User: The target is cell division protein ZapA from Calditrichota.

Target sequence: MAPGHIKVNIFGSEYSLIGDEDDASVKQIAEYVDKKMREIDRSTNISSISRIAILTALNIAEELYQERQYRERLLEQLNEEARKMNHKISELLEE

Starting binder: MSAREEARRKAYEAHANGASPTEIFEAFLKSAQEANGGDAEVSDETFEFGVELWFEVFERMAKNQ

Folding the sequences together gives this model.
Amino acid sequence: MAPGHIKVNIFGSEYSLIGDEDDASVKQIAEYVDKKMREIDRSTNISSISRIAILTALNIAEELYQERQYRERLLEQLNEEARKMNHKISELLEE
Amino acid sequence: MSAREEARRKAYEAHANGASPTEIFEAFLKSAQEANGGDAEVSDETFEFGVELWFEVFERMAKNQ
């Protein structure tokens, strides 16, 4: 796959990246960060881009922590249900 | 009660009512700016306290799972 140019906009700045033009993931994360920064800009009266970036980073870290906790709880639930199924199958079989 | 102690109290109360660490940080900054007449960005010390507040509320959130 030949390298191409991907253009993304994050909080008013445009970046021209070299990468796979068909890979939507780079544009998705750029849009996500841009949206977060704009939301914080609208909800606060902060003029410093470094302060907006710090608060955006904290918000993203908070979301990441919550997603990791949710994933861990879901895996625990699935493992418990799998153990219950294995036990029931064992009861139905001889031995 | 100092201004920082009152801000912590309000933050913990808001968290008990469902506010996230980030929502609390944003509300703190808005309140601090309003106390200063509304147009000036908060001082570095005030912003840094907001970061501390965020981590304090985050720790409570994490302990509650």

Reply: None of these binders has been made or assayed, so all structures and binding effects are predictions.

User: Round 1 changes the binder with F25->Y, F58->I and M61->A. The original helical residues touch target L55/L58, Y65 and Q66, respectively. What happens?

Reply: The combination is predicted to be strongly deleterious, with no reliable binding mode. A hydroxyl among leucines and two smaller side chains could all spoil packing.

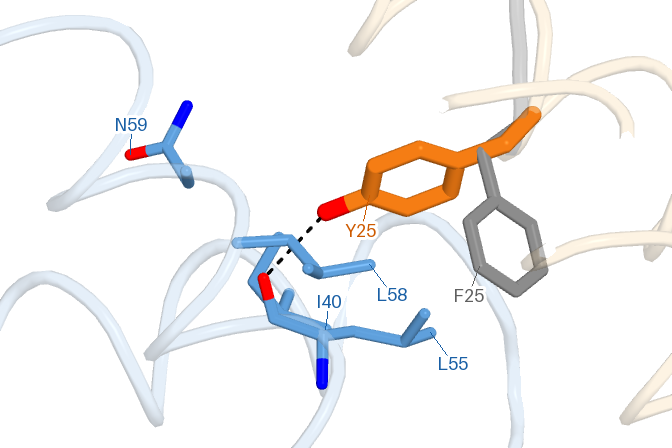
F25->Y near target L55 and L58, with the old side chain gray, the new one orange and target residues blue. Dashes in these pictures mark polar contacts in a single prediction; only those that persist from model to model count as bonds in the text.

User: Round 2 tries S20->D, F25->M and A62->L. Binder loop residue S20 hydrogen-bonds to target E62, while F25 meets the leucines and A62 meets target Y65.

Reply: Predicted affinity is lower. M25 and L62 keep those partners, but D20 puts a negative charge beside target E62, a plausible source of repulsion.

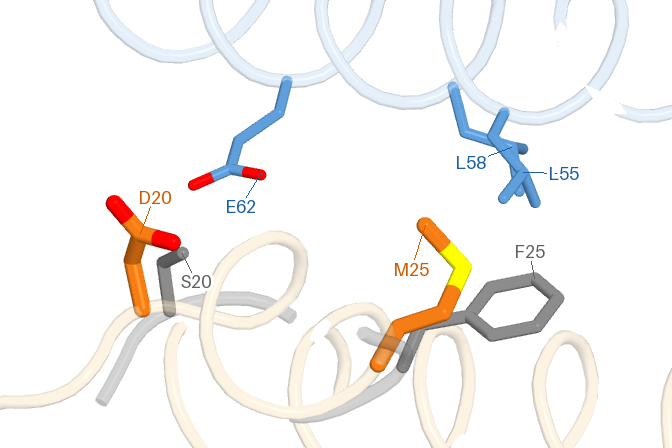
F25->M and S20->D with target L55, L58 and E62.

User: Round 3 pairs T22->R with F47->Y. Binder T22 touches target N59 and hydrogen-bonds to E62; binder F47 rests against target R51 and I54.

Reply: This is computed to be highly unfavorable, leaving the binder's placement uncertain. Either larger side chain might crowd its site.

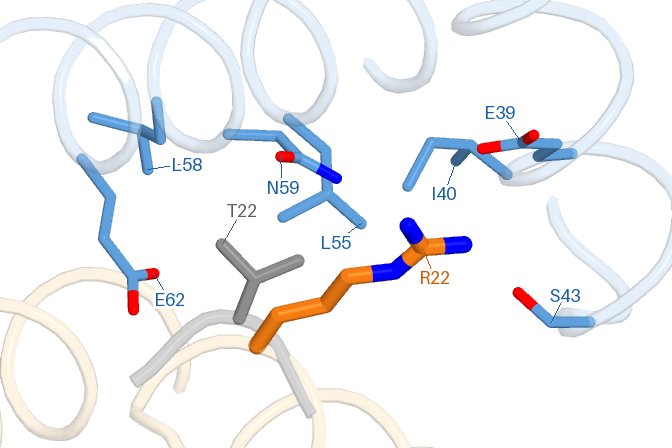
T22->R amid target residues including N59 and E62.

User: Round 4 uses T22->N and M61->N, at the contacts with target N59/E62 and Q66.

Reply: The modelled interface deteriorates sharply, and no dependable complex emerges. Both rounds replacing T22 fare badly, suggesting threonine fits closely, though neither isolates it.

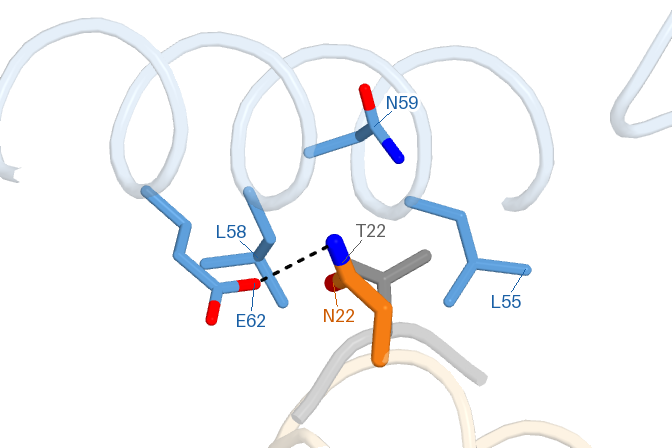
T22->N with target L55, L58, N59 and E62.

User: What about S20->T alone in round 5, where serine hydrogen-bonds to target E62?

Reply: It is predicted to be neutral. Threonine keeps a hydroxyl and the bond, and its methyl apparently adds little.

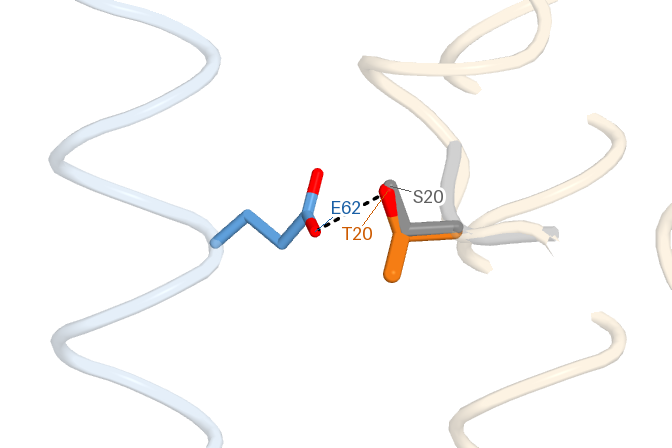
S20->T beside target E62.

User: Round 6 makes A3->S and Y12->F in the first helix, where neither residue consistently touches the target.

Reply: Predicted affinity is about the same, probably because the replacements make no lasting contact either.

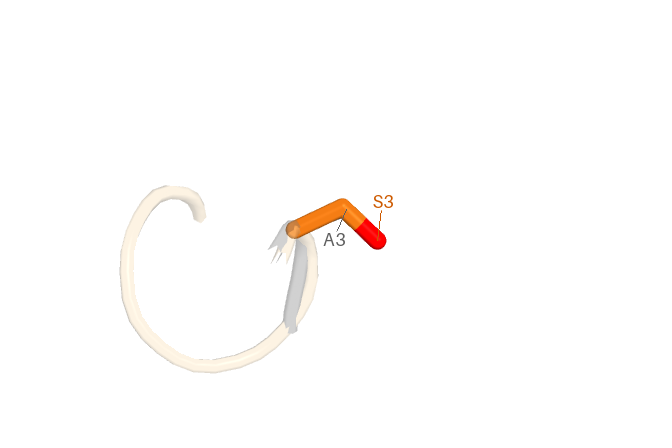
A3->S, with no target residue close enough to draw.

User: Round 7 is Q33->Y, in the second helix against target N45.

Reply: The change is computed to be neutral. Tyrosine lies against the same residue and finds no additional partner.

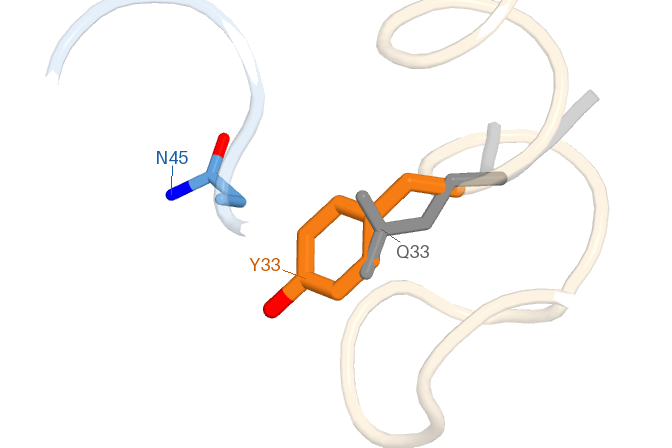
Q33->Y beside target N45.

User: Round 8 tries P21->H. This proline begins the second helix and touches target E62.

Reply: The modelled interface deteriorates. H21 hydrogen-bonds to target E62, but binder T22 loses its backbone bond there, and binder A62 leaves target Y65. Proline may help position the helix. The starting binder remains the parent sequence.

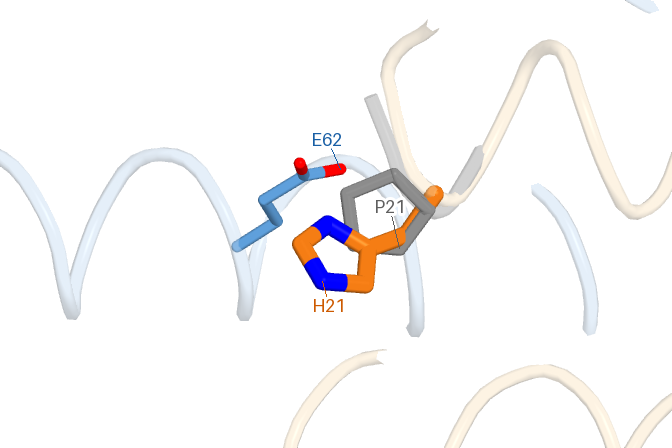
P21->H beside target E62.

User: Round 9 combines K30->N, Q33->Y and E41->D. K30 has no stable partner, and Q33 touches target N45. Loop residue E41 contacts target I46, hydrogen-bonds to S47 and forms a salt bridge with R51.

Reply: Predicted affinity is higher, and all three enter the parent sequence. N30 hydrogen-bonds to the target backbone at S43 and N45, and to the N45 side chain. Y33 keeps its contact, while D41 retains only the bonds to target S47. The new N30 bonds may outweigh the lost salt bridge, but the contributions cannot be separated.

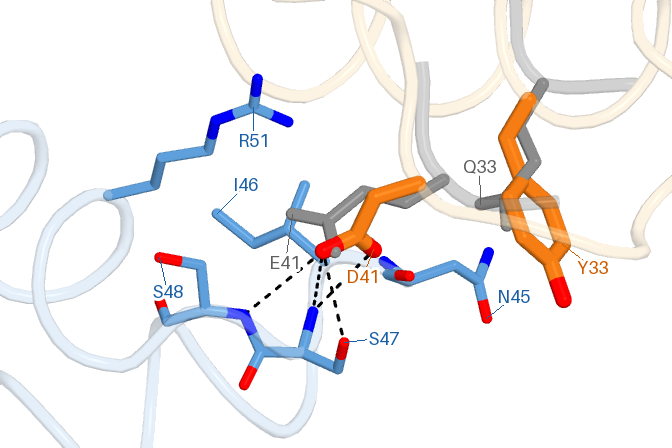
E41->D and Q33->Y near target N45, S47 and R51.

User: Round 10 makes L29->Y, D41->V and F47->L, whose current target partners are I46, S47 and R51/I54, respectively.

Reply: Predicted affinity is far lower, with no trustworthy bound arrangement. Valine cannot reproduce aspartate's side-chain hydrogen bonds, and the other changes may disturb packing.

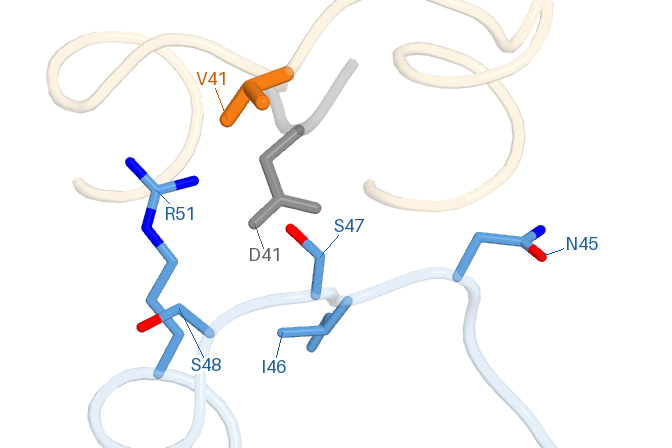
D41->V near target I46, S47 and R51.

User: Round 11 returns to S20->T, with serine now only grazing target E62.

Reply: The modelled interface is about as good as before. T20 hydrogen-bonds to target E62 without evident benefit, and serine stays.

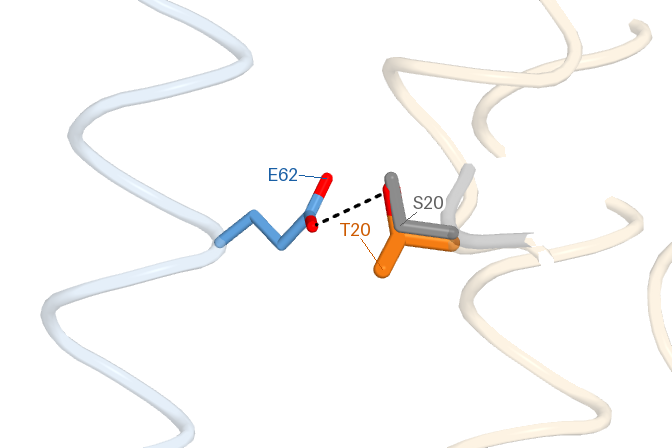
S20->T next to target E62.

User: Round 12 isolates F25->M, in the second helix against target L55 and L58.

Reply: This is predicted to be beneficial, and M25 joins the parent sequence. It touches the same leucines, perhaps fitting them better through its flexibility. The setback in round 2 may therefore reflect the accompanying changes or the different parent sequence.

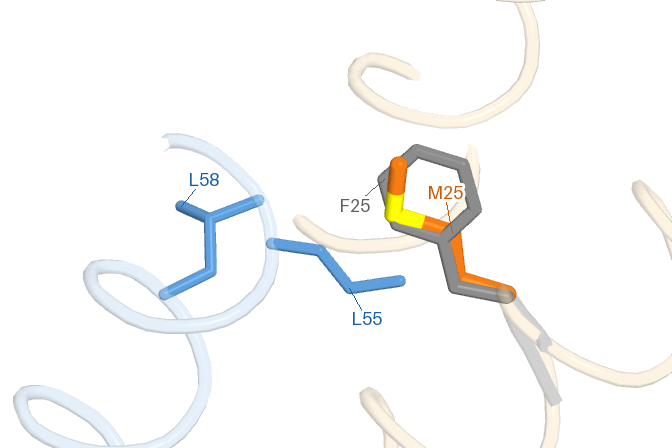
F25->M with target L55 and L58.

User: Round 13 places A62->K in the third helix, against target Y65.

Reply: Predicted affinity is essentially unchanged, so alanine stays. Lysine still touches target Y65, presumably through its hydrocarbon stem, although contacts with target Q66 disappear.

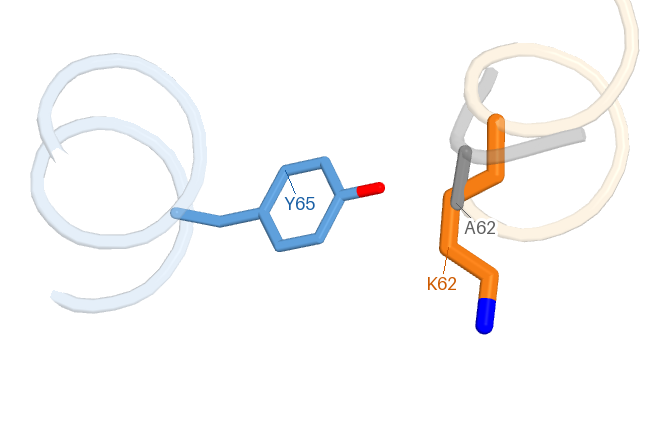
A62->K beside target Y65.

User: Round 14 applies S20->T to this parent sequence, where serine hydrogen-bonds to target E62.

Reply: Again it is predicted to be neutral and is not kept. The bond persists, so either hydroxyl seems adequate.

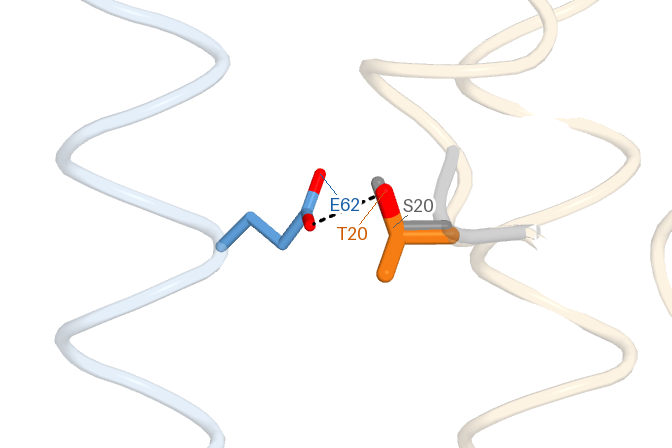
S20->T with target E62.

User: Round 15 makes F47->I and F58->I. These third-helix rings lie against target R51/I54 and Y65, respectively.

Reply: The pair is computed to be strongly unfavorable. I47 keeps target R51 but loses I54, and I58 touches target E62 instead of Y65. Shorter, branched side chains probably lack the rings' reach, though either change could dominate.

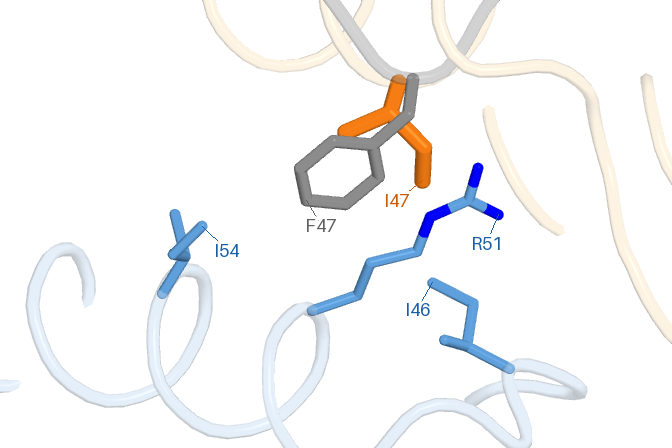
F47->I with target I46, R51 and I54.

User: Round 16 tries D44->E and M61->K. D44 forms a salt bridge with target R51, and M61 touches target Y65 and Q66.

Reply: Together they are predicted to be deleterious. E44 keeps its bridge, while K61 trades its packing for a bridge to target E62, and binder T22 loses its backbone bond there. Lysine may compete for an already well-engaged partner.

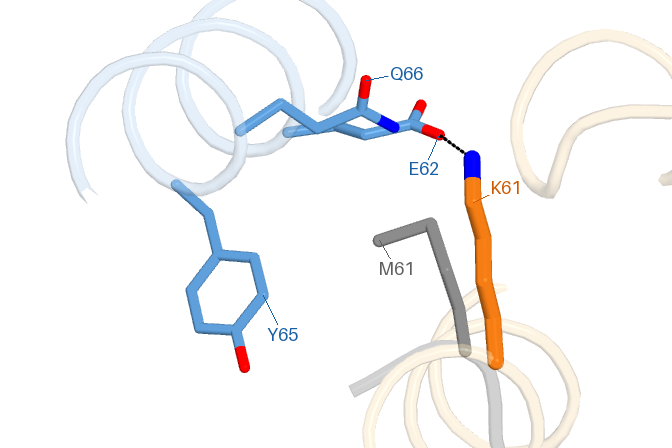
M61->K with target E62, Y65 and Q66.

User: Round 17 is S43->W, at a binder loop position that just brushes target R51.

Reply: Predicted affinity is lower. Tryptophan lies against target R51, but binder D41 loses its hydrogen bonds and packing with target S47. The bulky ring probably displaces the loop.

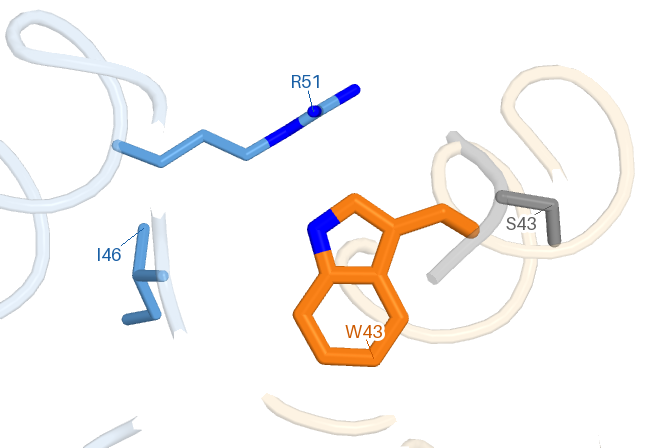
S43->W near target I46 and R51.

User: Round 18 pairs E26->I with Y33->W in the second helix. E26 hydrogen-bonds to target S43 and touches T44; Y33 meets target N45.

Reply: The modelled interface improves, and both enter the parent sequence. I26 nestles against target S43 and T44, and W33 against N45. Binder F47 gains target I46, although T22 loses a hydrogen bond to target N59. Better packing may explain the gain, but neither change is isolated.

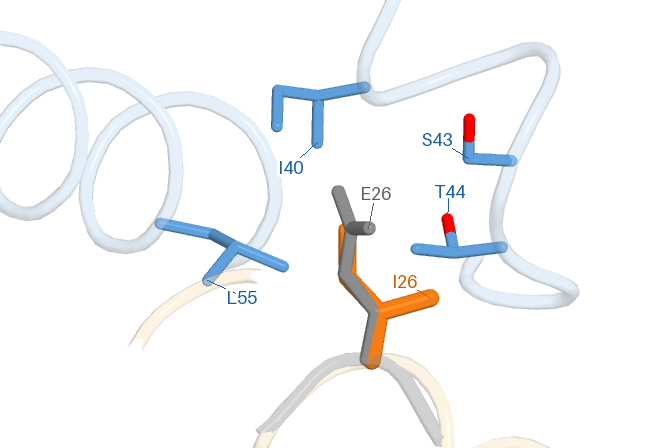
E26->I with target I40, S43, T44 and L55.

User: Round 19 combines S20->T and W33->H. Serine scarcely reaches target E62, and tryptophan rests on target N45.

Reply: The result is computed to be neutral, so the parent sequence stands. T20 hydrogen-bonds to target E62 and H33 still touches N45, suggesting a smaller ring can serve.

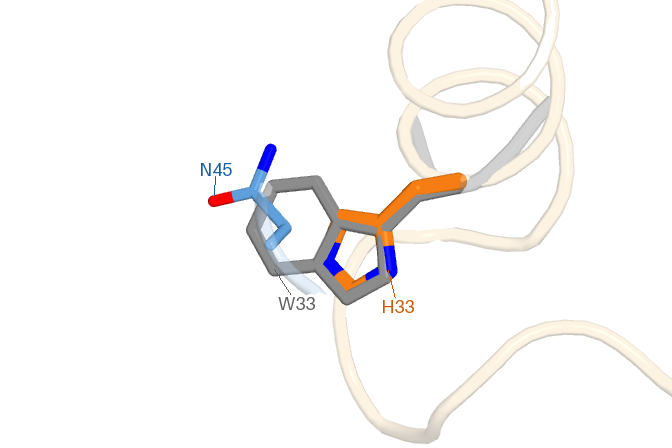
W33->H beside target N45.

User: Which design is best overall?

Reply: The round 18 design, carrying F25->M, E26->I, K30->N, Q33->W and E41->D. Its interface is confidently modelled, and its predicted affinity is far higher than the starting binder's.

Final binder: MSAREEARRKAYEAHANGASPTEIMIAFLNSAWEANGGDADVSDETFEFGVELWFEVFERMAKNQ

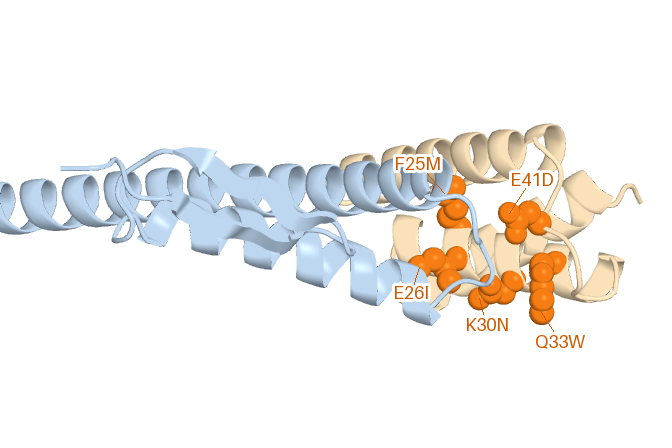
The final complex, with the target pale blue, the binder pale orange and side chains that differ from the start as orange spheres.

User: What does this target want from a binder?

Reply: The predictions favor hydrophobic packing on the target's helical face: binder M25 against L55 and L58, binder W54 and F55 against L58, binder F47 against I54, and binder F58 against Y65. Only M25 shows a predicted gain in isolation, and W54 and F55 are never varied.

Around the target's S43 to S47 stretch, they favor binder I26 for packing and short polar side chains, N30 and D41, for hydrogen bonds, while position 33 accepts several rings. Binder P21 and T22 engage target E62, and acidic binder D44 pairs with target R51.

They disfavor histidine at binder position 21 and tryptophan at 43. With less certainty, because the changes come in groups, they also argue against a negative charge at 20, replacing T22 or M61, and shrinking the rings at 47 and 58.